# Side-chain changes in a minibinder against an Alteromonas lipoprotein

The target was the ABC-type transport auxiliary lipoprotein component domain-containing protein from Alteromonas.

Target sequence: MNTFINNRNALVCKVIRARLIFAAFLGASLVGCASSGSALQYYLLHSTTSSFANEYETPPHRLLINKIILPDYLKQRGLVYQTSSTSLHIATDHLWAEPLDEGITKSLKASLRSQGVMLVTHNMNAKEANDYLTLQIDDFIATWQGDIILSGQYTVKHIDESQSATDFEYTLPLAVDGFPASIEVMREAIHALAENIASEVTKG

Starting binder sequence: INEPVRTFDDLRRALARRFGLSREEVEELMEAARAAGLTEDNLEDFAMVVRMSGTPEEFLEFLREKAAQ

Predicted complex (target, then binder):
Amino acid sequence: MNTFINNRNALVCKVIRARLIFAAFLGASLVGCASSGSALQYYLLHSTTSSFANEYETPPHRLLINKIILPDYLKQRGLVYQTSSTSLHIATDHLWAEPLDEGITKSLKASLRSQGVMLVTHNMNAKEANDYLTLQIDDFIATWQGDIILSGQYTVKHIDESQSATDFEYTLPLAVDGFPASIEVMREAIHALAENIASEVTKG
Amino acid sequence: INEPVRTFDDLRRALARRFGLSREEVEELMEAARAAGLTEDNLEDFAMVVRMSGTPEEFLEFLREKAAQ
């Protein structure tokens, strides 16, 4: 008698526990869903620990940049990548900590510094600038094929009013998955651009 | 770099490798992906999202957004 009663009570307790665990899980899932917005992650394009921290030559070559022109898909804070040749995804939980044009400016400034070029951004320094840079970005994105592309055109106006325009396209492989690795490759692309700009402006 | 994703089994392997998932967890994500419009013609689109997602929850959020379109 006691064995049969104990077995039925044990079975009923197991069923009640399963229902309570399921209800608690379902309730935790609903609460989790209501508060489960992913933690926002913020990213910087520029490096805060630059390997390009060299002293300028005295006097440094001064290059004034007024604005970087971005395509519309880069004028928002979500990190972007292509999912096909015709589509892209904008991440909702991975954001640039600052507008991308500011990040490009800071990364470009650091890379140009290692090339003996001081990037300046204020009209107060216009009389002291040796050359004037206009930078148009056409694309700066991880492609569906697993590359980072940085493409566009820059224009250098010299103090003698002569101008040149240079088209650029850098394609660098993205060997490691995820946004942190893609940002490191984006920095490498900016460095390649900086080397080309520095070579042009220091060459005359 | 990553191998091409040309079959559903390629995508299953990509999910398992990227997120360290069990077979059952991969099949749950595959079912959600099919509900979000995964076909043989757009496997590479989904594979790129797997590469860029940091967690399986981020991939699932993409699927929910895509299904709502």

All structures and binding outcomes described here were computed, not measured in experiments.

## Trial 1: Valine 49 to leucine

Changing valine 49 to leucine in binder helix 3 was predicted to be severely damaging relative to the reference, the best design so far and here the starting sequence. Val49 had only grazed target Tyr81 and Thr83, and with leucine the complex could not be modelled reliably. The site may have suited a compact side chain, and valine was kept.

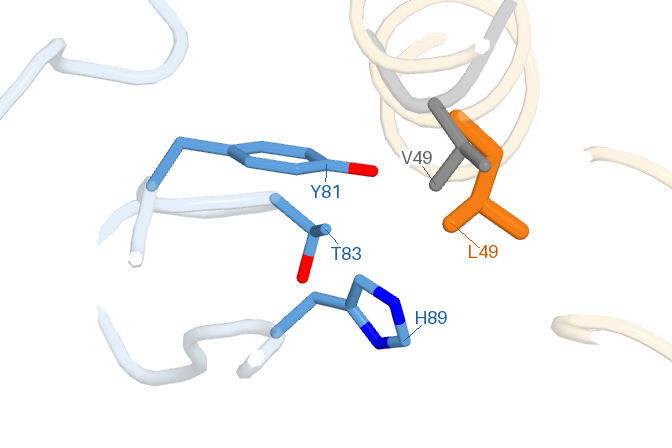
Valine 49 (gray) to leucine (orange), overlaid on the reference pose, with target Tyr81, Thr83 and His89 in blue. In every panel, a dashed line is a polar contact in that particular model; the discussion ignores those that don't recur across predictions.

## Trial 2: Arginine 18 to proline

With arginine 18 changed to proline in helix 1, the binder underperformed badly in silico. Arg18 had rested against target Asp177, whereas the variant had no dependable placement. Proline removes a positive charge and tends to break helices, and either effect could have contributed.

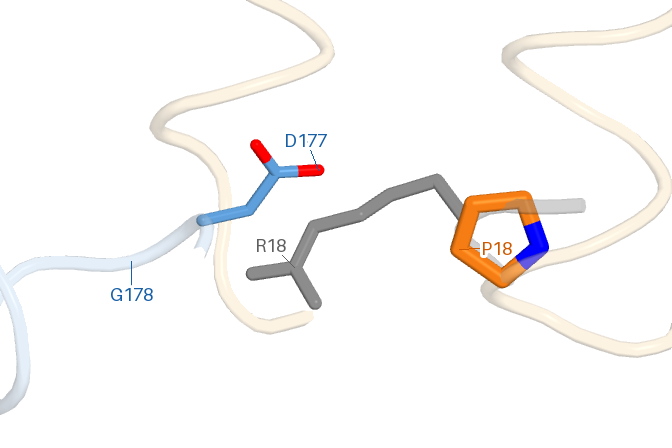
Arginine 18 to proline, overlaid on the reference pose beside target Asp177 and Gly178.

## Trial 3: Valine 49 to phenylalanine

The change of binder valine 49 to phenylalanine was predicted to be damaging. Valine's light contact with target Tyr81 and Thr83 again gave way to an uncertain binding mode. Crowding was plausible, but the bulkier phenylalanine cost less than leucine had, so size alone did not explain the results.

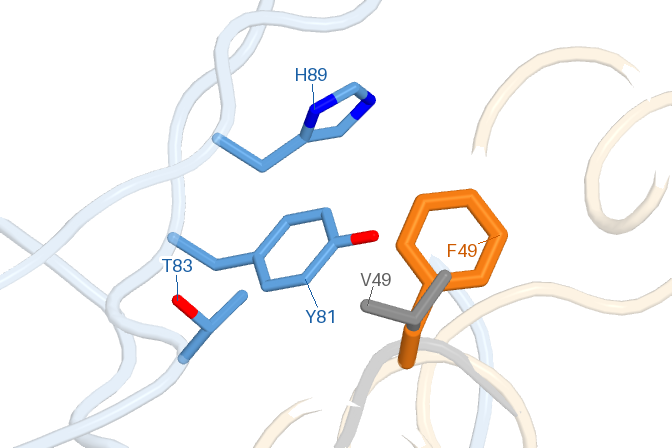
Valine 49 to phenylalanine, overlaid on the reference pose beside target Tyr81, Thr83 and His89.

## Trial 4: Glutamate 44 to histidine

In binder helix 3, glutamate 44 to histidine was predicted to be tolerated, leaving the design about level with the reference. Glu44 had brushed target Thr83 and Trp144, while histidine packed against Trp144. As the binder shifted, its Asp45 gained a backbone hydrogen bond with target Thr83, but its Glu61 approached the similarly charged target Asp93. These effects may have cancelled, and the change was not carried forward.

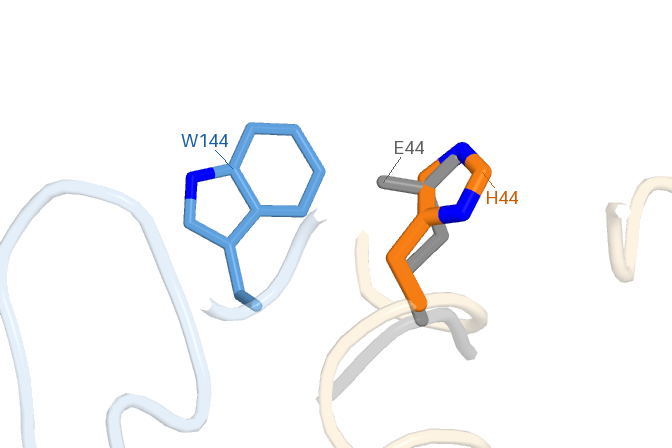
Glutamate 44 to histidine, with target Trp144.

## Trial 5: Glutamate 58 to threonine

Changing glutamate 58 to threonine in helix 4 made the binder underperform by a wide margin in silico. Glu58 had both packed against target His94 and hydrogen-bonded to it, but the variant could not be placed with confidence. The short, branched threonine may have lacked the reach to do the same.

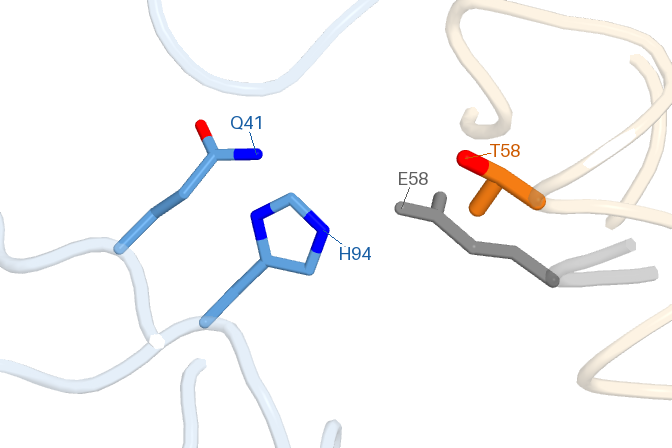
Glutamate 58 to threonine, with target Gln41 and His94.

## Trial 6: Arginine 18 to glutamate

Binder arginine 18 to glutamate was predicted to be highly damaging. Where arginine had lain against target Asp177, glutamate would have brought two negative charges together, and no reliable complex emerged. Because glutamate is comfortable in helices, this result and the proline result together suggested a need for the arginine side chain itself.

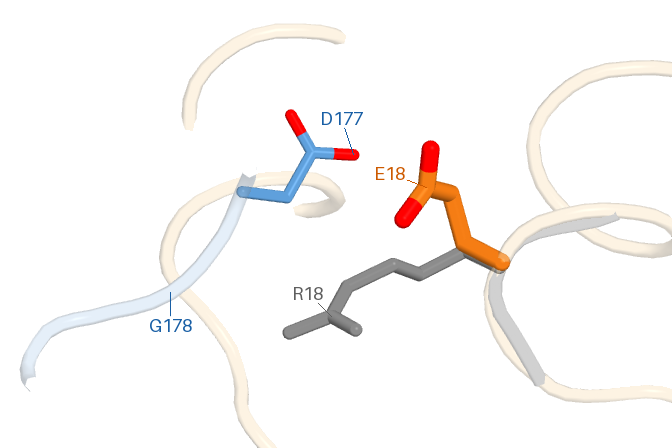
Arginine 18 to glutamate, overlaid on the reference pose beside target Asp177 and Gly178.

## Trial 7: Methionine 52 to leucine

After the change of methionine 52 to leucine in helix 3, the binder greatly underperformed in silico. Met52 had packed against the rings of target Tyr81 and Phe179, whereas leucine left the binding mode unresolved. Hydrophobicity was apparently insufficient, perhaps because a branched side chain could not follow methionine's flexible path.

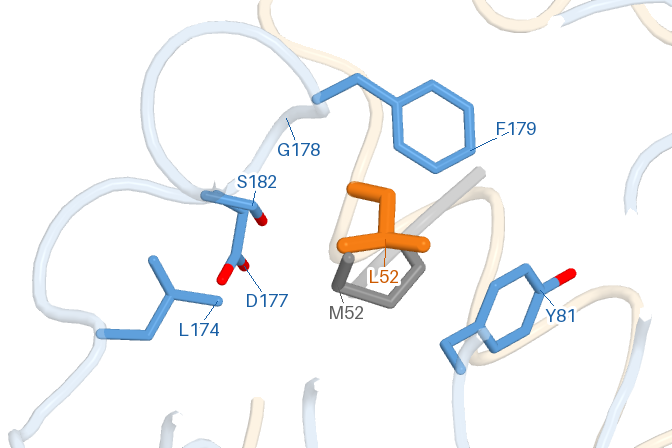
Methionine 52 to leucine, with target residues including Tyr81, Phe179 and Ser182.

## Trial 8: Methionine 52 to arginine

Changing binder methionine 52 to arginine was predicted to be severely damaging. No trustworthy arrangement replaced the packing against target Tyr81 and Phe179. Arginine is long and flexible, but its charge is costly to bury. Taken with leucine, it suggested that the site favored a side chain both unbranched and nonpolar.

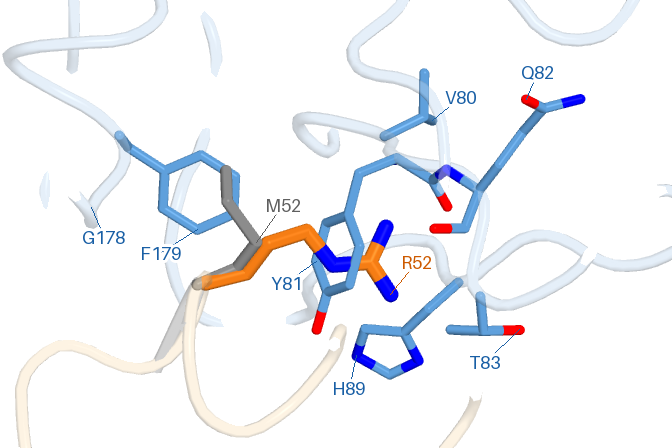
Methionine 52 to arginine, overlaid on the reference pose near target Tyr81, His89 and Phe179.

## Trial 9: Methionine 48 to tyrosine

A binder with methionine 48 changed to tyrosine in helix 3 underperformed heavily in silico. Met48 had fitted against target Tyr81, Thr83 and Trp144, while the variant's position was uncertain. A rigid ring probably adapted less well to this surface. The starting sequence remained the reference.

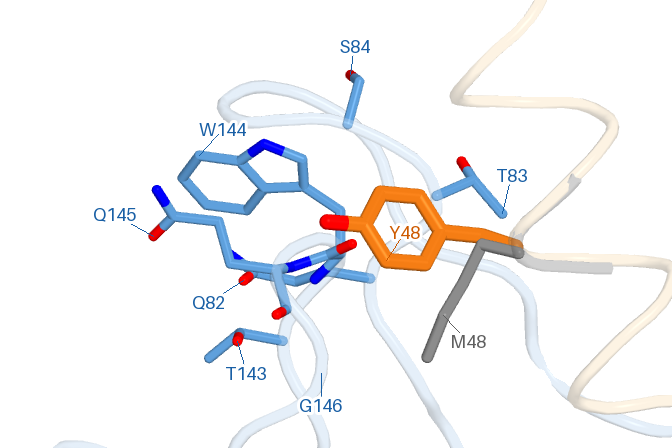
Methionine 48 to tyrosine, overlaid on the reference pose near target Thr83, Thr143 and Trp144.

## Trial 10: Aspartate 45 to glutamate

In binder helix 3, aspartate 45 to glutamate was predicted to be advantageous. Both residues packed against target Thr83, although glutamate's extra methylene may have eased the fit. The binder also moved, so that its Phe62 lost its packing with target His89 and its Glu61 neared the negative target Asp93. The contacts therefore did not readily explain the gain. This variant became the reference.

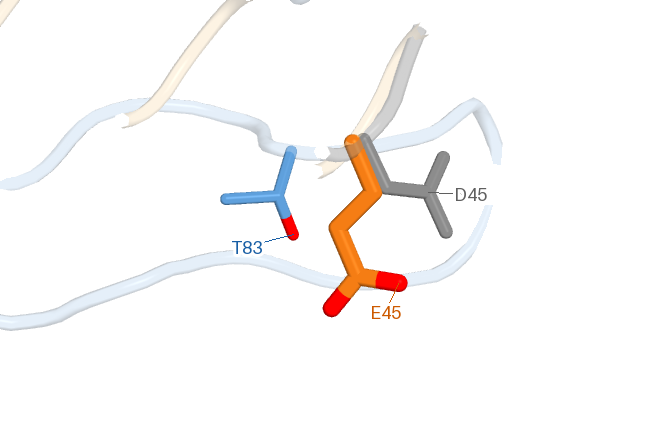
Aspartate 45 to glutamate beside target Thr83, with the earlier binder overlaid on the new pose.

## Trial 11: Arginine 51 to glycine

With arginine 51 changed to glycine in helix 3, the binder underperformed in silico. Glycine preserved the backbone hydrogen bond with target Gly178 but lost arginine's packing against target Asp177, and it may also have loosened the helix. In the shifted complex, binder Ile1 met target Leu174 and formed a backbone hydrogen bond to Asp177, apparently without making up the loss.

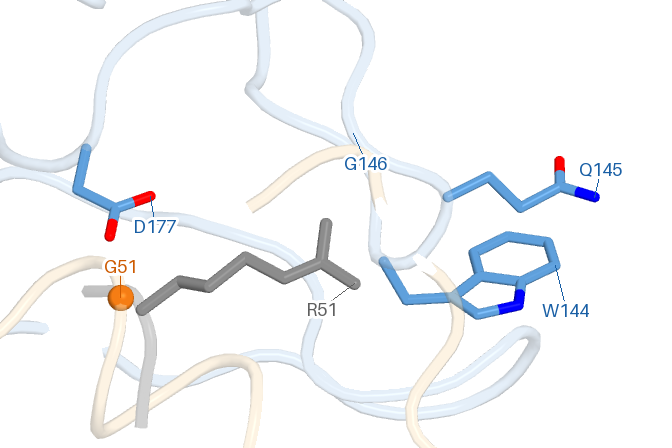
Arginine 51 to glycine, with target Trp144, Gln145, Gly146 and Asp177.

## Trial 12: Glutamate 58 to asparagine

The change of binder glutamate 58 to asparagine was predicted to be damaging. Asparagine kept the packing and hydrogen bond with target His94 and added a hydrogen bond to target Asp93. However, the binder moved, and its Met48 lost contact with target Ala142. As with threonine, shorter reach may have mattered, here by sacrificing packing elsewhere.

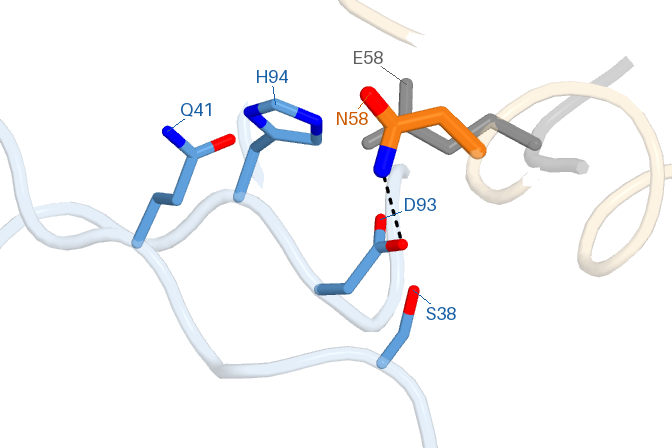
Glutamate 58 to asparagine, with target Ser38, Gln41, Asp93 and His94.

## Trial 13: Leucine 60 to arginine

Leucine 60 to arginine, in binder helix 4, was predicted to be tolerated, with no clear gain or loss. Leu60 had lain against target Phe25, whereas arginine found no consistent partner in the shifted complex. That hydrophobic contact thus seemed dispensable, although the reference kept leucine.

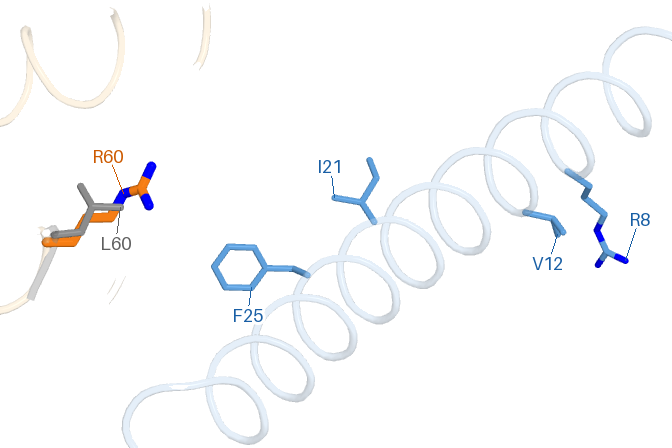
Leucine 60 to arginine, with target Arg8, Val12, Ile21 and Phe25.

## Trial 14: Phenylalanine 62 to tyrosine

With phenylalanine 62 changed to tyrosine in helix 4, the binder outperformed the reference in silico. Phe62 had only skimmed target His89, while tyrosine packed against it. An accompanying shift separated binder Glu61 from target Asp93. Restored ring packing and reduced repulsion could both have helped, and Tyr62 joined Glu45 in the reference.

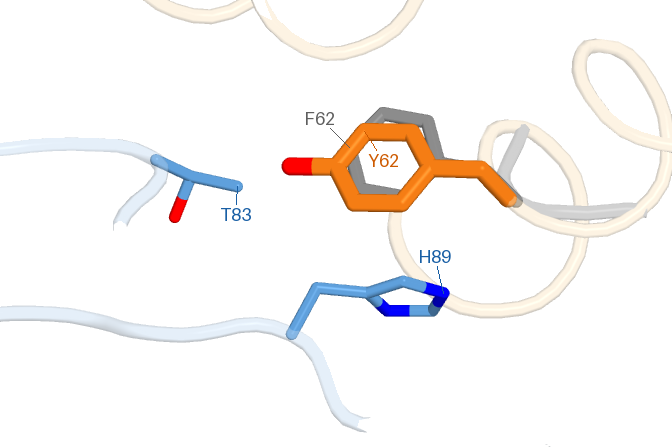
Phenylalanine 62 to tyrosine, with target Thr83 and His89.

## Trial 15: Arginine 51 to glutamate

Changing binder arginine 51 to glutamate was predicted to be strongly damaging. In the current reference, Arg51 packed against target Asp177, formed a salt bridge with it and hydrogen-bonded to the backbone of target Leu174, while its own backbone bonded to that of target Gly178. The variant yielded no credible complex. Glycine had merely removed the side chain, whereas glutamate probably added repulsion from Asp177.

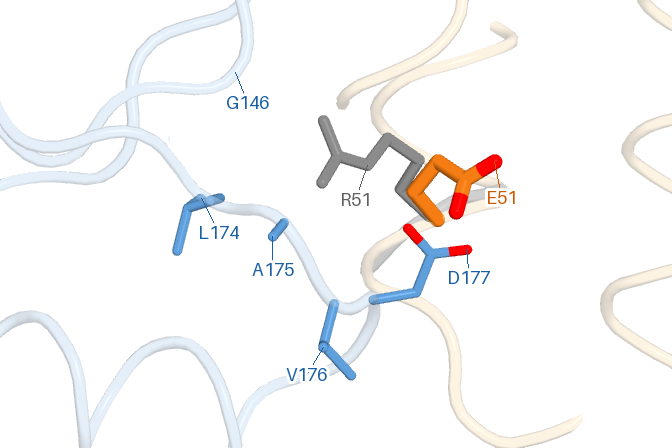
Arginine 51 to glutamate, overlaid on the reference pose near target Leu174, Val176 and Asp177.

## Trial 16: Tyrosine 62 to glutamine

After tyrosine 62 was changed to glutamine, the binder underperformed in silico. Packing against target His89 was exchanged for packing and a hydrogen bond with target Tyr81. In the altered pose, binder Glu58 and Glu65 gained hydrogen bonds to target Gln41 and His89, respectively, but binder Glu61 again approached target Asp93. The added bonds apparently did not offset the lost ring and renewed repulsion.

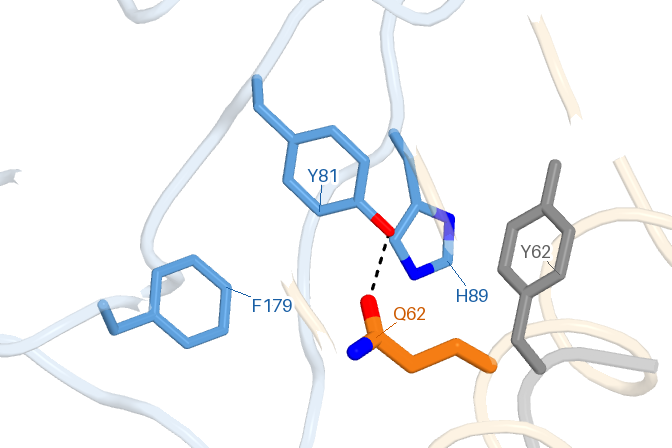
Tyrosine 62 to glutamine beside target Tyr81, His89 and Phe179, with the earlier binder overlaid on the new pose.

## Trial 17: Glycine 54 to methionine

In a binder loop, glycine 54 to methionine was predicted to be advantageous. Glycine had made no lasting contact, whereas methionine, with a shift in pose, packed against target His94, Gly178, Phe179 and Pro180. Its flexible side chain probably extended the nonpolar patch formed by binder Met52. Met54 was carried into the reference.

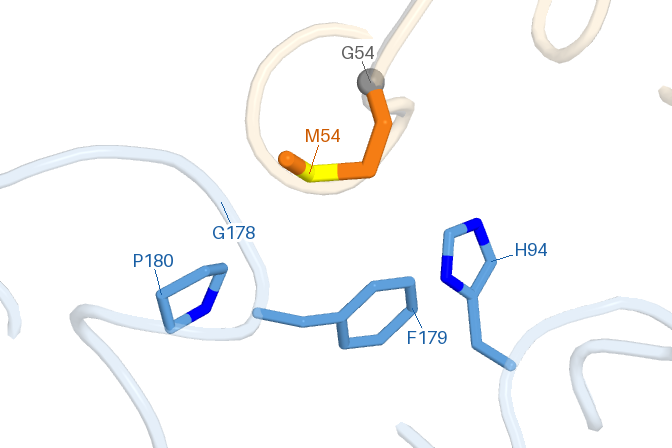
Glycine 54 to methionine beside target His94, Gly178, Phe179 and Pro180, with the earlier binder overlaid on the new pose.

## Trial 18: Glutamate 45 to tyrosine

A binder with glutamate 45 changed to tyrosine underperformed sharply in silico. Tyrosine packed against target Thr83 as glutamate had, so the contacts did not account for the decline. Ring bulk or loss of the negative charge may have been responsible, and Glu45 was retained.

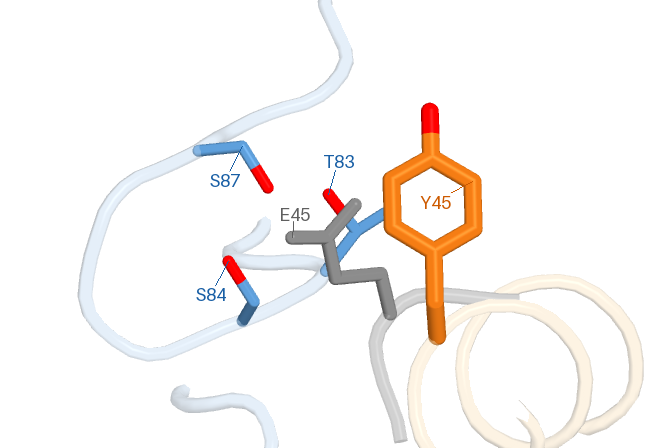
Glutamate 45 to tyrosine, with target Thr83, Ser84 and Ser87.

## The resulting design

The best design combined aspartate 45 to glutamate, phenylalanine 62 to tyrosine and glycine 54 to methionine. It far outperformed the starting binder in silico, and its interface was predicted with confidence.

Final binder sequence: INEPVRTFDDLRRALARRFGLSREEVEELMEAARAAGLTEDNLEEFAMVVRMSMTPEEFLEYLREKAAQ

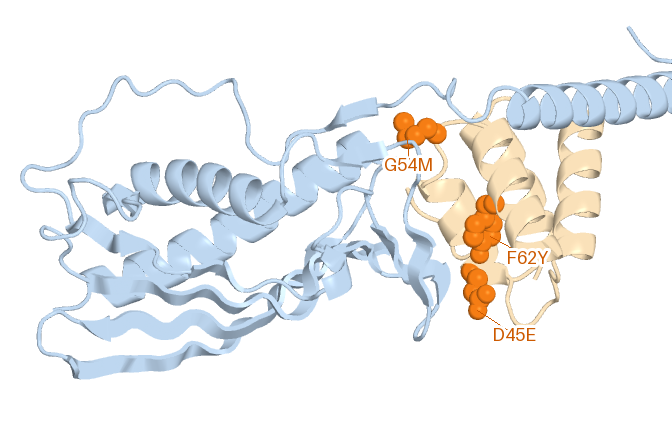
The whole final complex, with the target pale blue, the binder pale orange and the side chains that differ from the start as orange spheres.

## What the target wanted from a binder

The predictions favored flexible, nonpolar side chains against the target's aromatic residues. Binder Met48 lay against target Tyr81 and Ala142 through Trp144, binder Met52 against target Tyr81 and Phe179, and binder Met54 against target His94 and Gly178 through Pro180. Nearby, binder position 49 did best with the compact valine.

Around this patch, they favored arginines at binder positions 18 and 51 facing target Asp177, glutamate at 45 against target Thr83, glutamate at 58 reaching target His94, and tyrosine at 62 against target His89. Binder Glu31 also formed a modelled salt bridge with target Arg17, although its contribution was untested. Binder positions 44 and 60 each tolerated the one change tried.

On the binder, the predictions argued against removing or reversing the positive charges at 18 and 51, enlarging Val49, shortening Glu58, placing tyrosine at 45 or 48, exchanging Met52 for a branched or charged residue, and giving up the ring at 62. Extra hydrogen bonds did not improve predicted binding when they came at the expense of established packing.